# Nanobody mutations at a helical site on phage head completion protein

The target is the phage head completion protein (GPL) from Oscillospiraceae, or possibly one domain of it. The site is a helical surface that mixes small, hydrophobic and acidic residues.

Target sequence: MKLDIQEILERFALIASLPMEEAVGYTALCSDAAGELTRRLRGTVSENNASRLEPAAASLAYYRYAMYQAANAEDFTVGDITVASGRDDKIRLAREVWMEAEREIADLLSDDGFVFRGVRV

Starting nanobody: QVQLQESGGGLVQAGGSLRLSCAASGSTSNIYTMGWYRQAPGKQRELVAAIDINGITYYANSVKGRFTISRDNAANTVYLQMNSLKPEDTAVYYCNVITLRGNFPTAQYWGQGTQVTVSS

Structure prediction before any mutation:
Amino acid sequence: MKLDIQEILERFALIASLPMEEAVGYTALCSDAAGELTRRLRGTVSENNASRLEPAAASLAYYRYAMYQAANAEDFTVGDITVASGRDDKIRLAREVWMEAEREIADLLSDDGFVFRGVRV
Amino acid sequence: QVQLQESGGGLVQAGGSLRLSCAASGSTSNIYTMGWYRQAPGKQRELVAAIDINGITYYANSVKGRFTISRDNAANTVYLQMNSLKPEDTAVYYCNVITLRGNFPTAQYWGQGTQVTVSS
Repeated sequence: MKLDIQEILERFALIASLPMEEAVGYTALCSDAAGELTRRLRGTVSENNASRLEPAAASLAYYRYAMYQAANAEDFTVGDITVASGRDDKIRLAREVWMEAEREIADLLSDDGFVFRGVRV
Repeated sequence: QVQLQESGGGLVQAGGSLRLSCAASGSTSNIYTMGWYRQAPGKQRELVAAIDINGITYYANSVKGRFTISRDNAANTVYLQMNSLKPEDTAVYYCNVITLRGNFPTAQYWGQGTQVTVSS
């Protein structure tokens, strides 16, 4: 089962308050987040369960987006759009949203111990 | 620097079809997302469709089921097949590419635009 990256991107754009013309520059970020959740799944995911995962993937992508903005201090532009600062509050809120989303899908995920996160593989 | 050359626009009757093409040249190694935007008179430019290097697509709701985006990575060319055209699709269509570093955009490039006119 593959997650719907278009759906994830649309949700990411909403969370980030980005127009879609800007958000499409972040499909790689959304794809990476979807791949991470897929690797953490217990067994086969049905289509009903895929709809529960897509909001979580979008929240993870947004959290990574917020961290990247903080680390790089608005040095990039997509079209005429420049990313503004305010990063400590955004990172905290983004983390909280991601943690809640992860909790809401915890029944679908494998145990999230050190051995199971794939850091060493 | 990336240069974009659009082709395939023109005049067509409602219900008809057109295929747009856009070839990218120059420094093309970091091109990740290619897409099509359009701007009708008196309106803001809007995203129509986009496709990344892995074939993942996005479509505006107004064109889903009628338009199909595709790309040829070896030729650095993106296509937009436009079927079941409506007068509301009349606009200048712009090719767009986005380059990445890692997972994040670094630059965006635009074509000159090609006119699509759909008569009733």

All structures here are modeled, so every effect on binding is a prediction, not a measurement. Numbering is sequential along each chain rather than following an antibody scheme.

Initially, the binder's framework residues Tyr37 and Leu47 meet target Glu21. CDR1 touches target Ala28, CDR2 lies around Ile5 and Gln6, and CDR3 covers Val24 through Tyr26, Ala28, Leu29 and Tyr68.

## Round 1: Y58Q+T106W

Y58Q+T106W ranks far lower than the starting design. Binder Tyr58 originally rests against target Gln6, Glu10 and Met20, while Thr106 has no consistent partner. The variant cannot be placed reliably, so lost aromatic packing and added tryptophan bulk both remain possible causes.

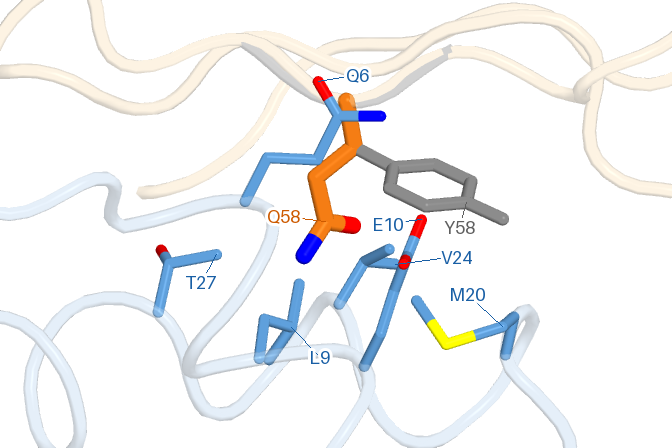
Y58Q overlaid on the earlier pose, with the old side chain gray, the new one orange and target residues, including Gln6, Glu10 and Met20, blue. Each close-up shows one of several predicted models, with close polar atoms joined by dashes; the text follows the consensus of the predictions, so the two can differ.

## Round 2: F104D

F104D also ranks far lower. Binder Phe104 sits among target Tyr26, Leu29 and Tyr68, whereas the aspartate variant has no dependable binding geometry. This hydrophobic cluster probably accommodates a ring much better than a short, charged side chain.

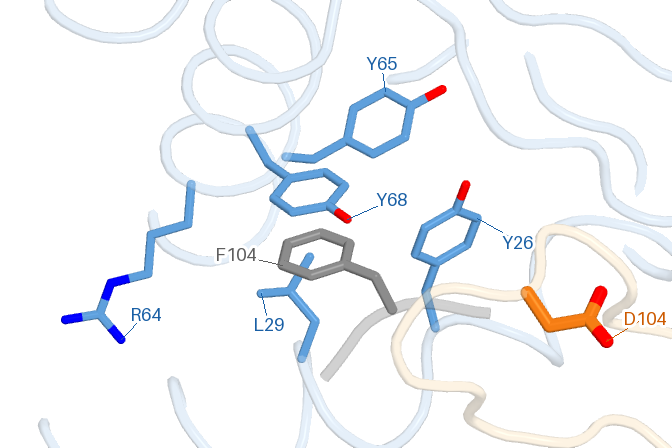
F104D overlaid on the earlier pose, near target Tyr26, Leu29 and Tyr68.

## Round 3: T33M+L100F

With T33M+L100F, the design ranks lower. Binder Thr33 only grazes target Val24 and Thr27, as Leu100 does Gly25 and Ala28. Larger side chains might crowd the helix, but the variant's placement is too uncertain to tell.

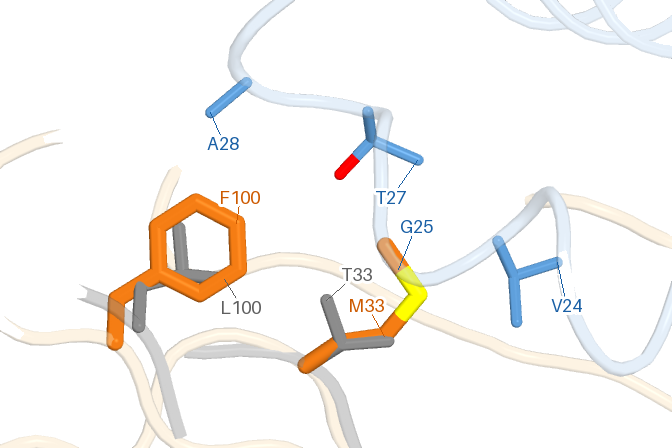
T33M+L100F overlaid on the earlier pose, beside target Val24, Gly25, Thr27 and Ala28.

## Round 4: D52T

D52T ranks far higher and becomes the working design. Binder Asp52 only brushes target Thr27 and Ser31, whereas Thr52 packs against Thr27. Binder Leu47 gains a backbone hydrogen bond to target Glu21, although Ala50 loses its packing against Val24. Threonine plausibly helps by offering a methyl group and removing a charge that is costly to shield from water.

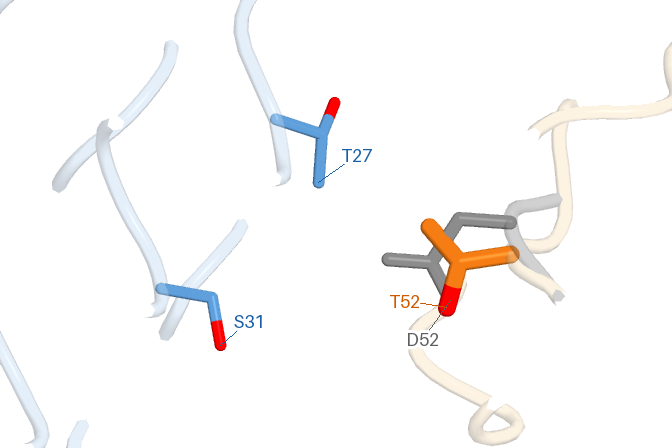
D52T with target Thr27 and Ser31.

## Round 5: Y32L+P105I

Y32L+P105I ranks far lower than the working design. Beforehand, binder Tyr32 contacts target Ala28, and Pro105 lies against Gly25 and Tyr26. No trustworthy pose emerges afterward. Losing proline may loosen CDR3, but either mutation could be responsible.

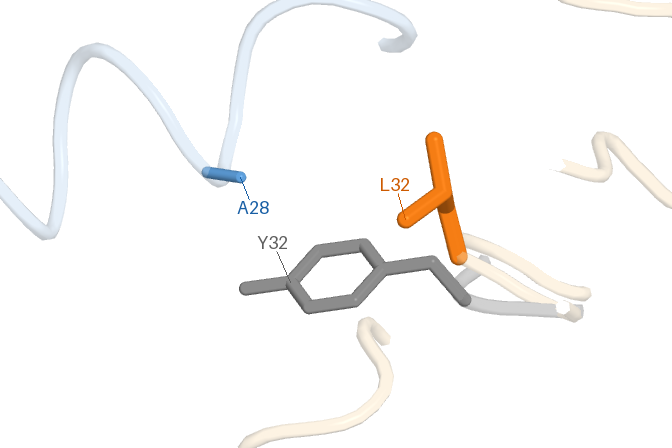
Y32L overlaid on the earlier pose, near target Ala28.

## Round 6: Y58M+L100F

Y58M+L100F leaves the ranking about the same and is not kept. Binder Met58 retains target Gln6 but trades Glu10 and Met20 for Thr27, while Phe100 loses leucine's faint contacts. Binder Arg45 gains a salt bridge to target Glu21 and Ile98 packs against Val24, but Leu47 releases Met20 and Glu21. These gains and losses may cancel.

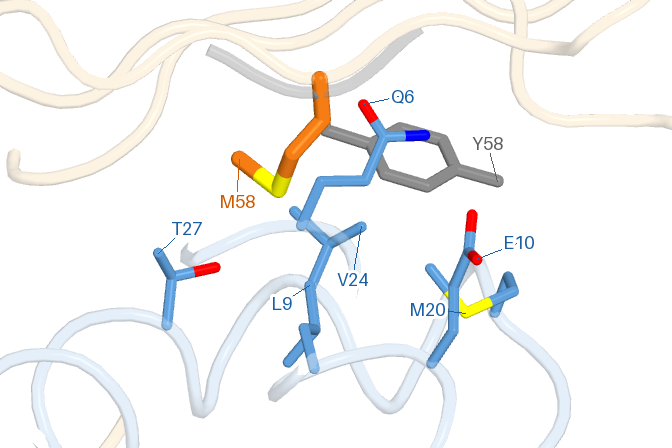
Y58M with target Gln6, Glu10, Met20 and Thr27.

## Round 7: A50S+Y58I

A50S+Y58I ranks far higher, and both mutations are carried forward. Binder Ser50, like alanine, only skims target Val24. Binder Ile58 keeps target Gln6 and exchanges Glu10 and Met20 for Leu9. Nearby, binder Ile56 gains target Thr27, and Leu47 loses Met20. A branched aliphatic side chain seems well matched to Leu9, although this round does not separate the two mutations.

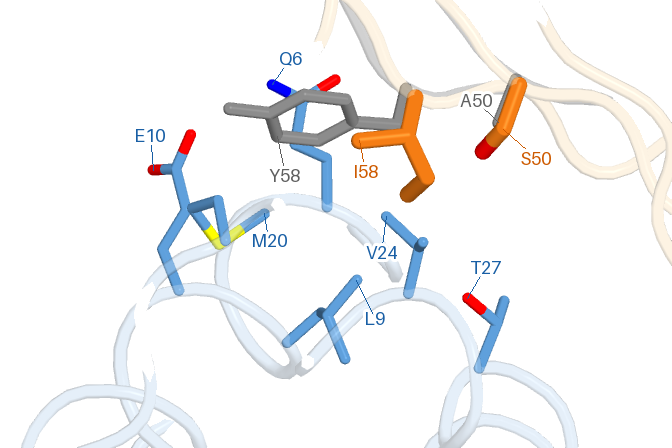
A50S+Y58I with target Gln6, Leu9, Met20 and Val24.

## Round 8: N103V+F104N

The N103V+F104N variant ranks lower. Binder Val103 adds target Asp32 to asparagine's contacts with Ala28 and Leu29, and the Pro105 backbone gains a hydrogen bond to target Tyr68. However, binder Asn104 keeps only Tyr68 of phenylalanine's three partners. Uncovering Tyr26 and Leu29 probably outweighs the gains, consistent with F104D.

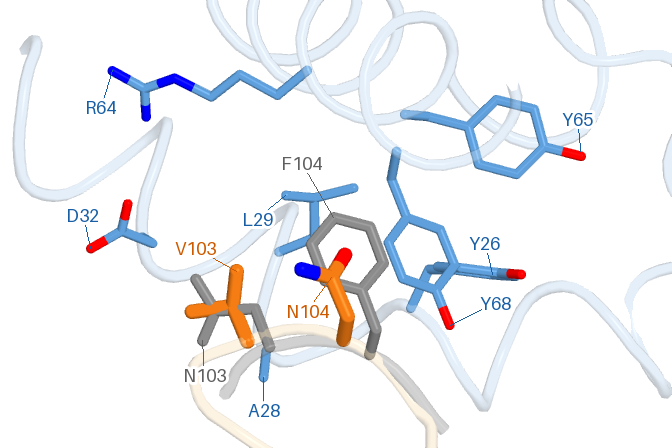
N103V+F104N with target Tyr26, Leu29, Asp32 and Tyr68.

## Round 9: Y32R+L100Y

Y32R+L100Y ranks about level with the working design, which stays in place. Binder Arg32 loses tyrosine's contact with target Ala28, while Tyr100 packs against Gly25 and hydrogen-bonds to its backbone. Binder Asn103 swaps its packing for a hydrogen bond to target Asp32, and Ser50 and Ile58 gain target Val24 and Thr27, respectively. The new contacts apparently do no more than offset those lost.

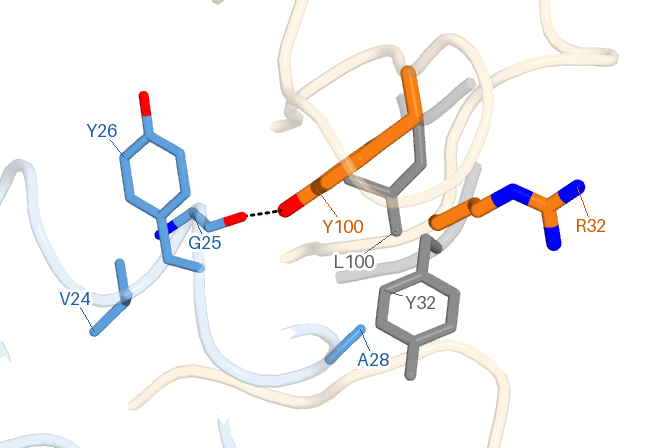
Y32R+L100Y with target Val24, Gly25, Tyr26 and Ala28.

## Round 10: Y32N+N103L

Y32N+N103L ranks higher and joins the working design. Binder Asn32 gives up target Ala28, but Leu103 covers Ala28 and Leu29 and extends to Asp32. Binder Ile58 also picks up target Thr27. Leucine likely suits the nonpolar Ala28 and Leu29 better than asparagine does, though its contribution is not isolated.

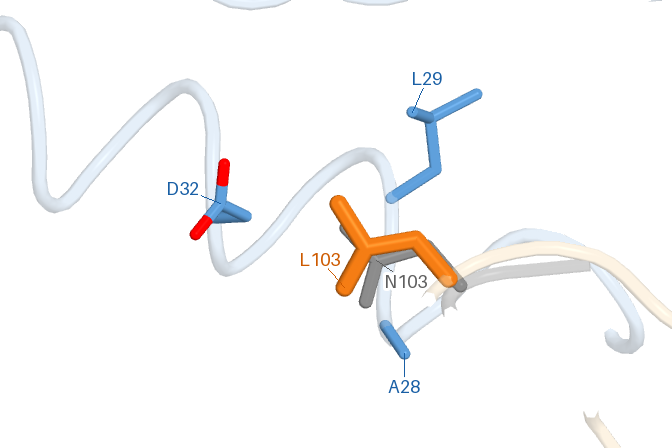
N103L with target Ala28, Leu29 and Asp32.

## Round 11: S50R+P105A

S50R+P105A drops the design far lower in rank. Binder Ser50 previously lies close to target Val24, with Pro105 against Gly25 and Tyr26, but the new contacts are unresolved. Arginine may be too large for its position, and alanine may lack the rigidity that proline provides.

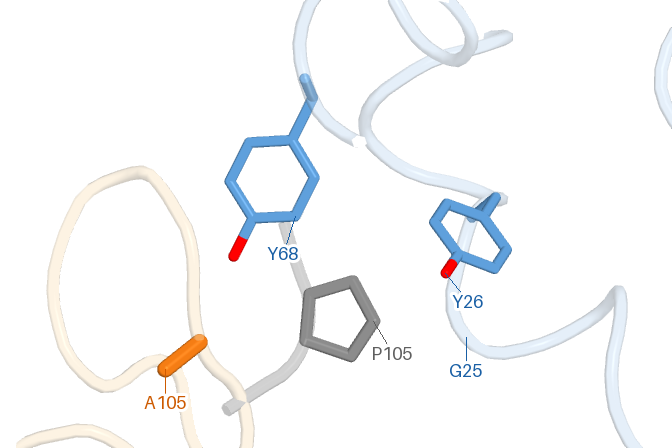
P105A overlaid on the earlier pose, near target Gly25, Tyr26 and Tyr68.

## Round 12: I56V+I58T

The ranking is essentially unchanged by I56V+I58T, which is not adopted. Binder Val56 preserves isoleucine's contacts with target Ile5 and Thr27. Binder Thr58 holds target Gln6 and Val24 but loses Leu9 and Thr27. Smaller beta-branched residues appear tolerable, and the Leu9 contact seems dispensable in this pairing.

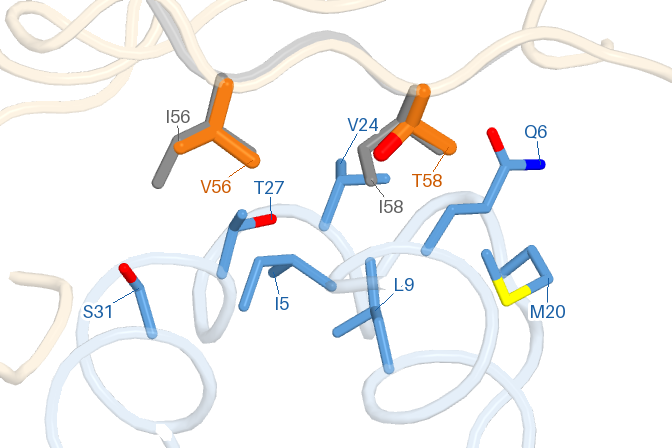
I56V+I58T with target Ile5, Gln6, Leu9, Val24 and Thr27.

## Round 13: N32L+I58T

N32L+I58T ranks far lower. Binder Asn32 has no stable partner, Ile58 contacts target Gln6, Leu9, Val24 and Thr27, and the variant cannot be positioned with confidence. Because Thr58 is tolerated alongside Val56, and Leu32 also features in the round 5 decline, leucine is the likelier cause. The contacts do not explain why.

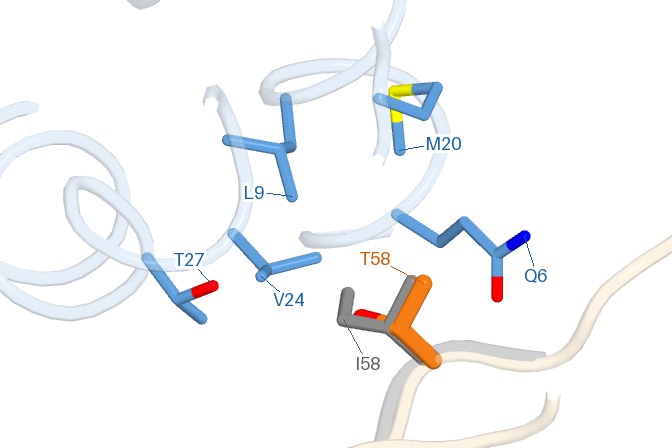
I58T overlaid on the earlier pose, near target Gln6, Leu9, Val24 and Thr27.

## Round 14: Y59D+P105G

With Y59D+P105G, the design ranks far lower. Binder Asp59 preserves the hydrogen bond to target Gln6, which uses the binder's backbone. Binder Gly105 loses proline's contact with target Tyr26 and scarcely reaches Gly25. Although binder Ile98 gains Gly25, Leu47 releases target Glu21 and Ile58 releases Val24. A more flexible CDR3 may unsettle the interface, but the added charge could also contribute.

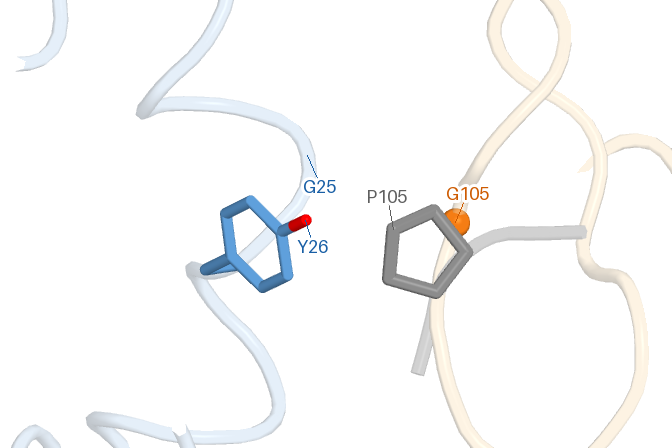
P105G with target Gly25 and Tyr26.

## Round 15: T33S+I58Y

T33S+I58Y ranks lower. Binder Ser33, like threonine, makes only glancing contact with target Val24. The restored Tyr58 keeps target Gln6, regains Glu10 and Met20, and hydrogen-bonds to Glu10, but abandons Leu9, Val24 and Thr27. Together with round 7, this suggests that compact isoleucine fits better than tyrosine, despite the extra hydrogen bond.

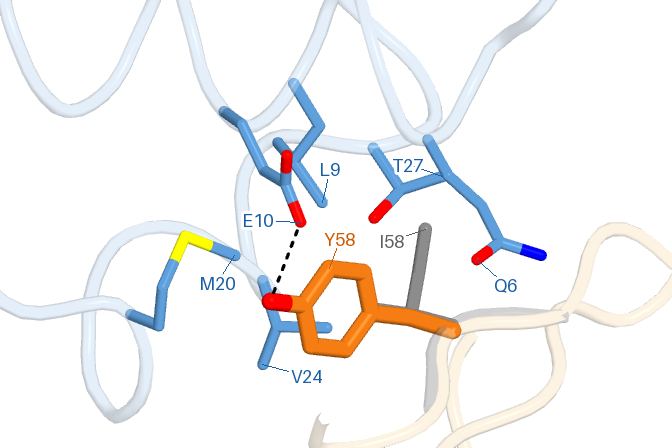
I58Y with target Gln6, Leu9, Glu10, Met20 and Val24.

## Final design: Y32N+A50S+D52T+Y58I+N103L

The best design overall comes from round 10. It ranks far higher than the start, and its interface is predicted with confidence.

Final sequence: QVQLQESGGGLVQAGGSLRLSCAASGSTSNINTMGWYRQAPGKQRELVASITINGITIYANSVKGRFTISRDNAANTVYLQMNSLKPEDTAVYYCNVITLRGLFPTAQYWGQGTQVTVSS

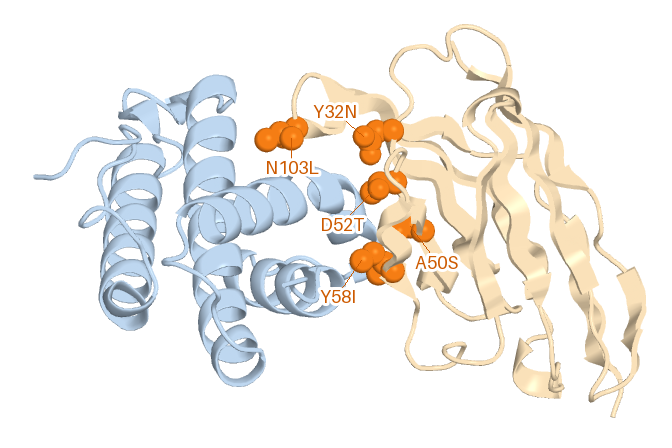
The final complex, with the target pale blue, the binder pale orange and side chains that differ from the start as orange spheres.

The predictions favor a binder that covers these helices with closely fitting, largely nonpolar side chains. In CDR3, that means leucine at 103 against target Ala28 and Leu29, phenylalanine at 104 among Tyr26, Leu29 and Tyr68, and proline at 105 over Gly25. In CDR2, they favor uncharged, beta-branched residues at 52, 56 and 58 around target Thr27, with a small residue at 50. Binder Tyr37, Leu47 and Tyr59 add backbone-mediated hydrogen bonds with target Glu21 and Gln6.

The predictions argue most directly against aspartate at binder positions 52 and 104. Paired mutations also caution against replacing Pro105 or introducing Asn104, Leu32 or Arg50, and show no expected binding gain from aromatic residues at 100.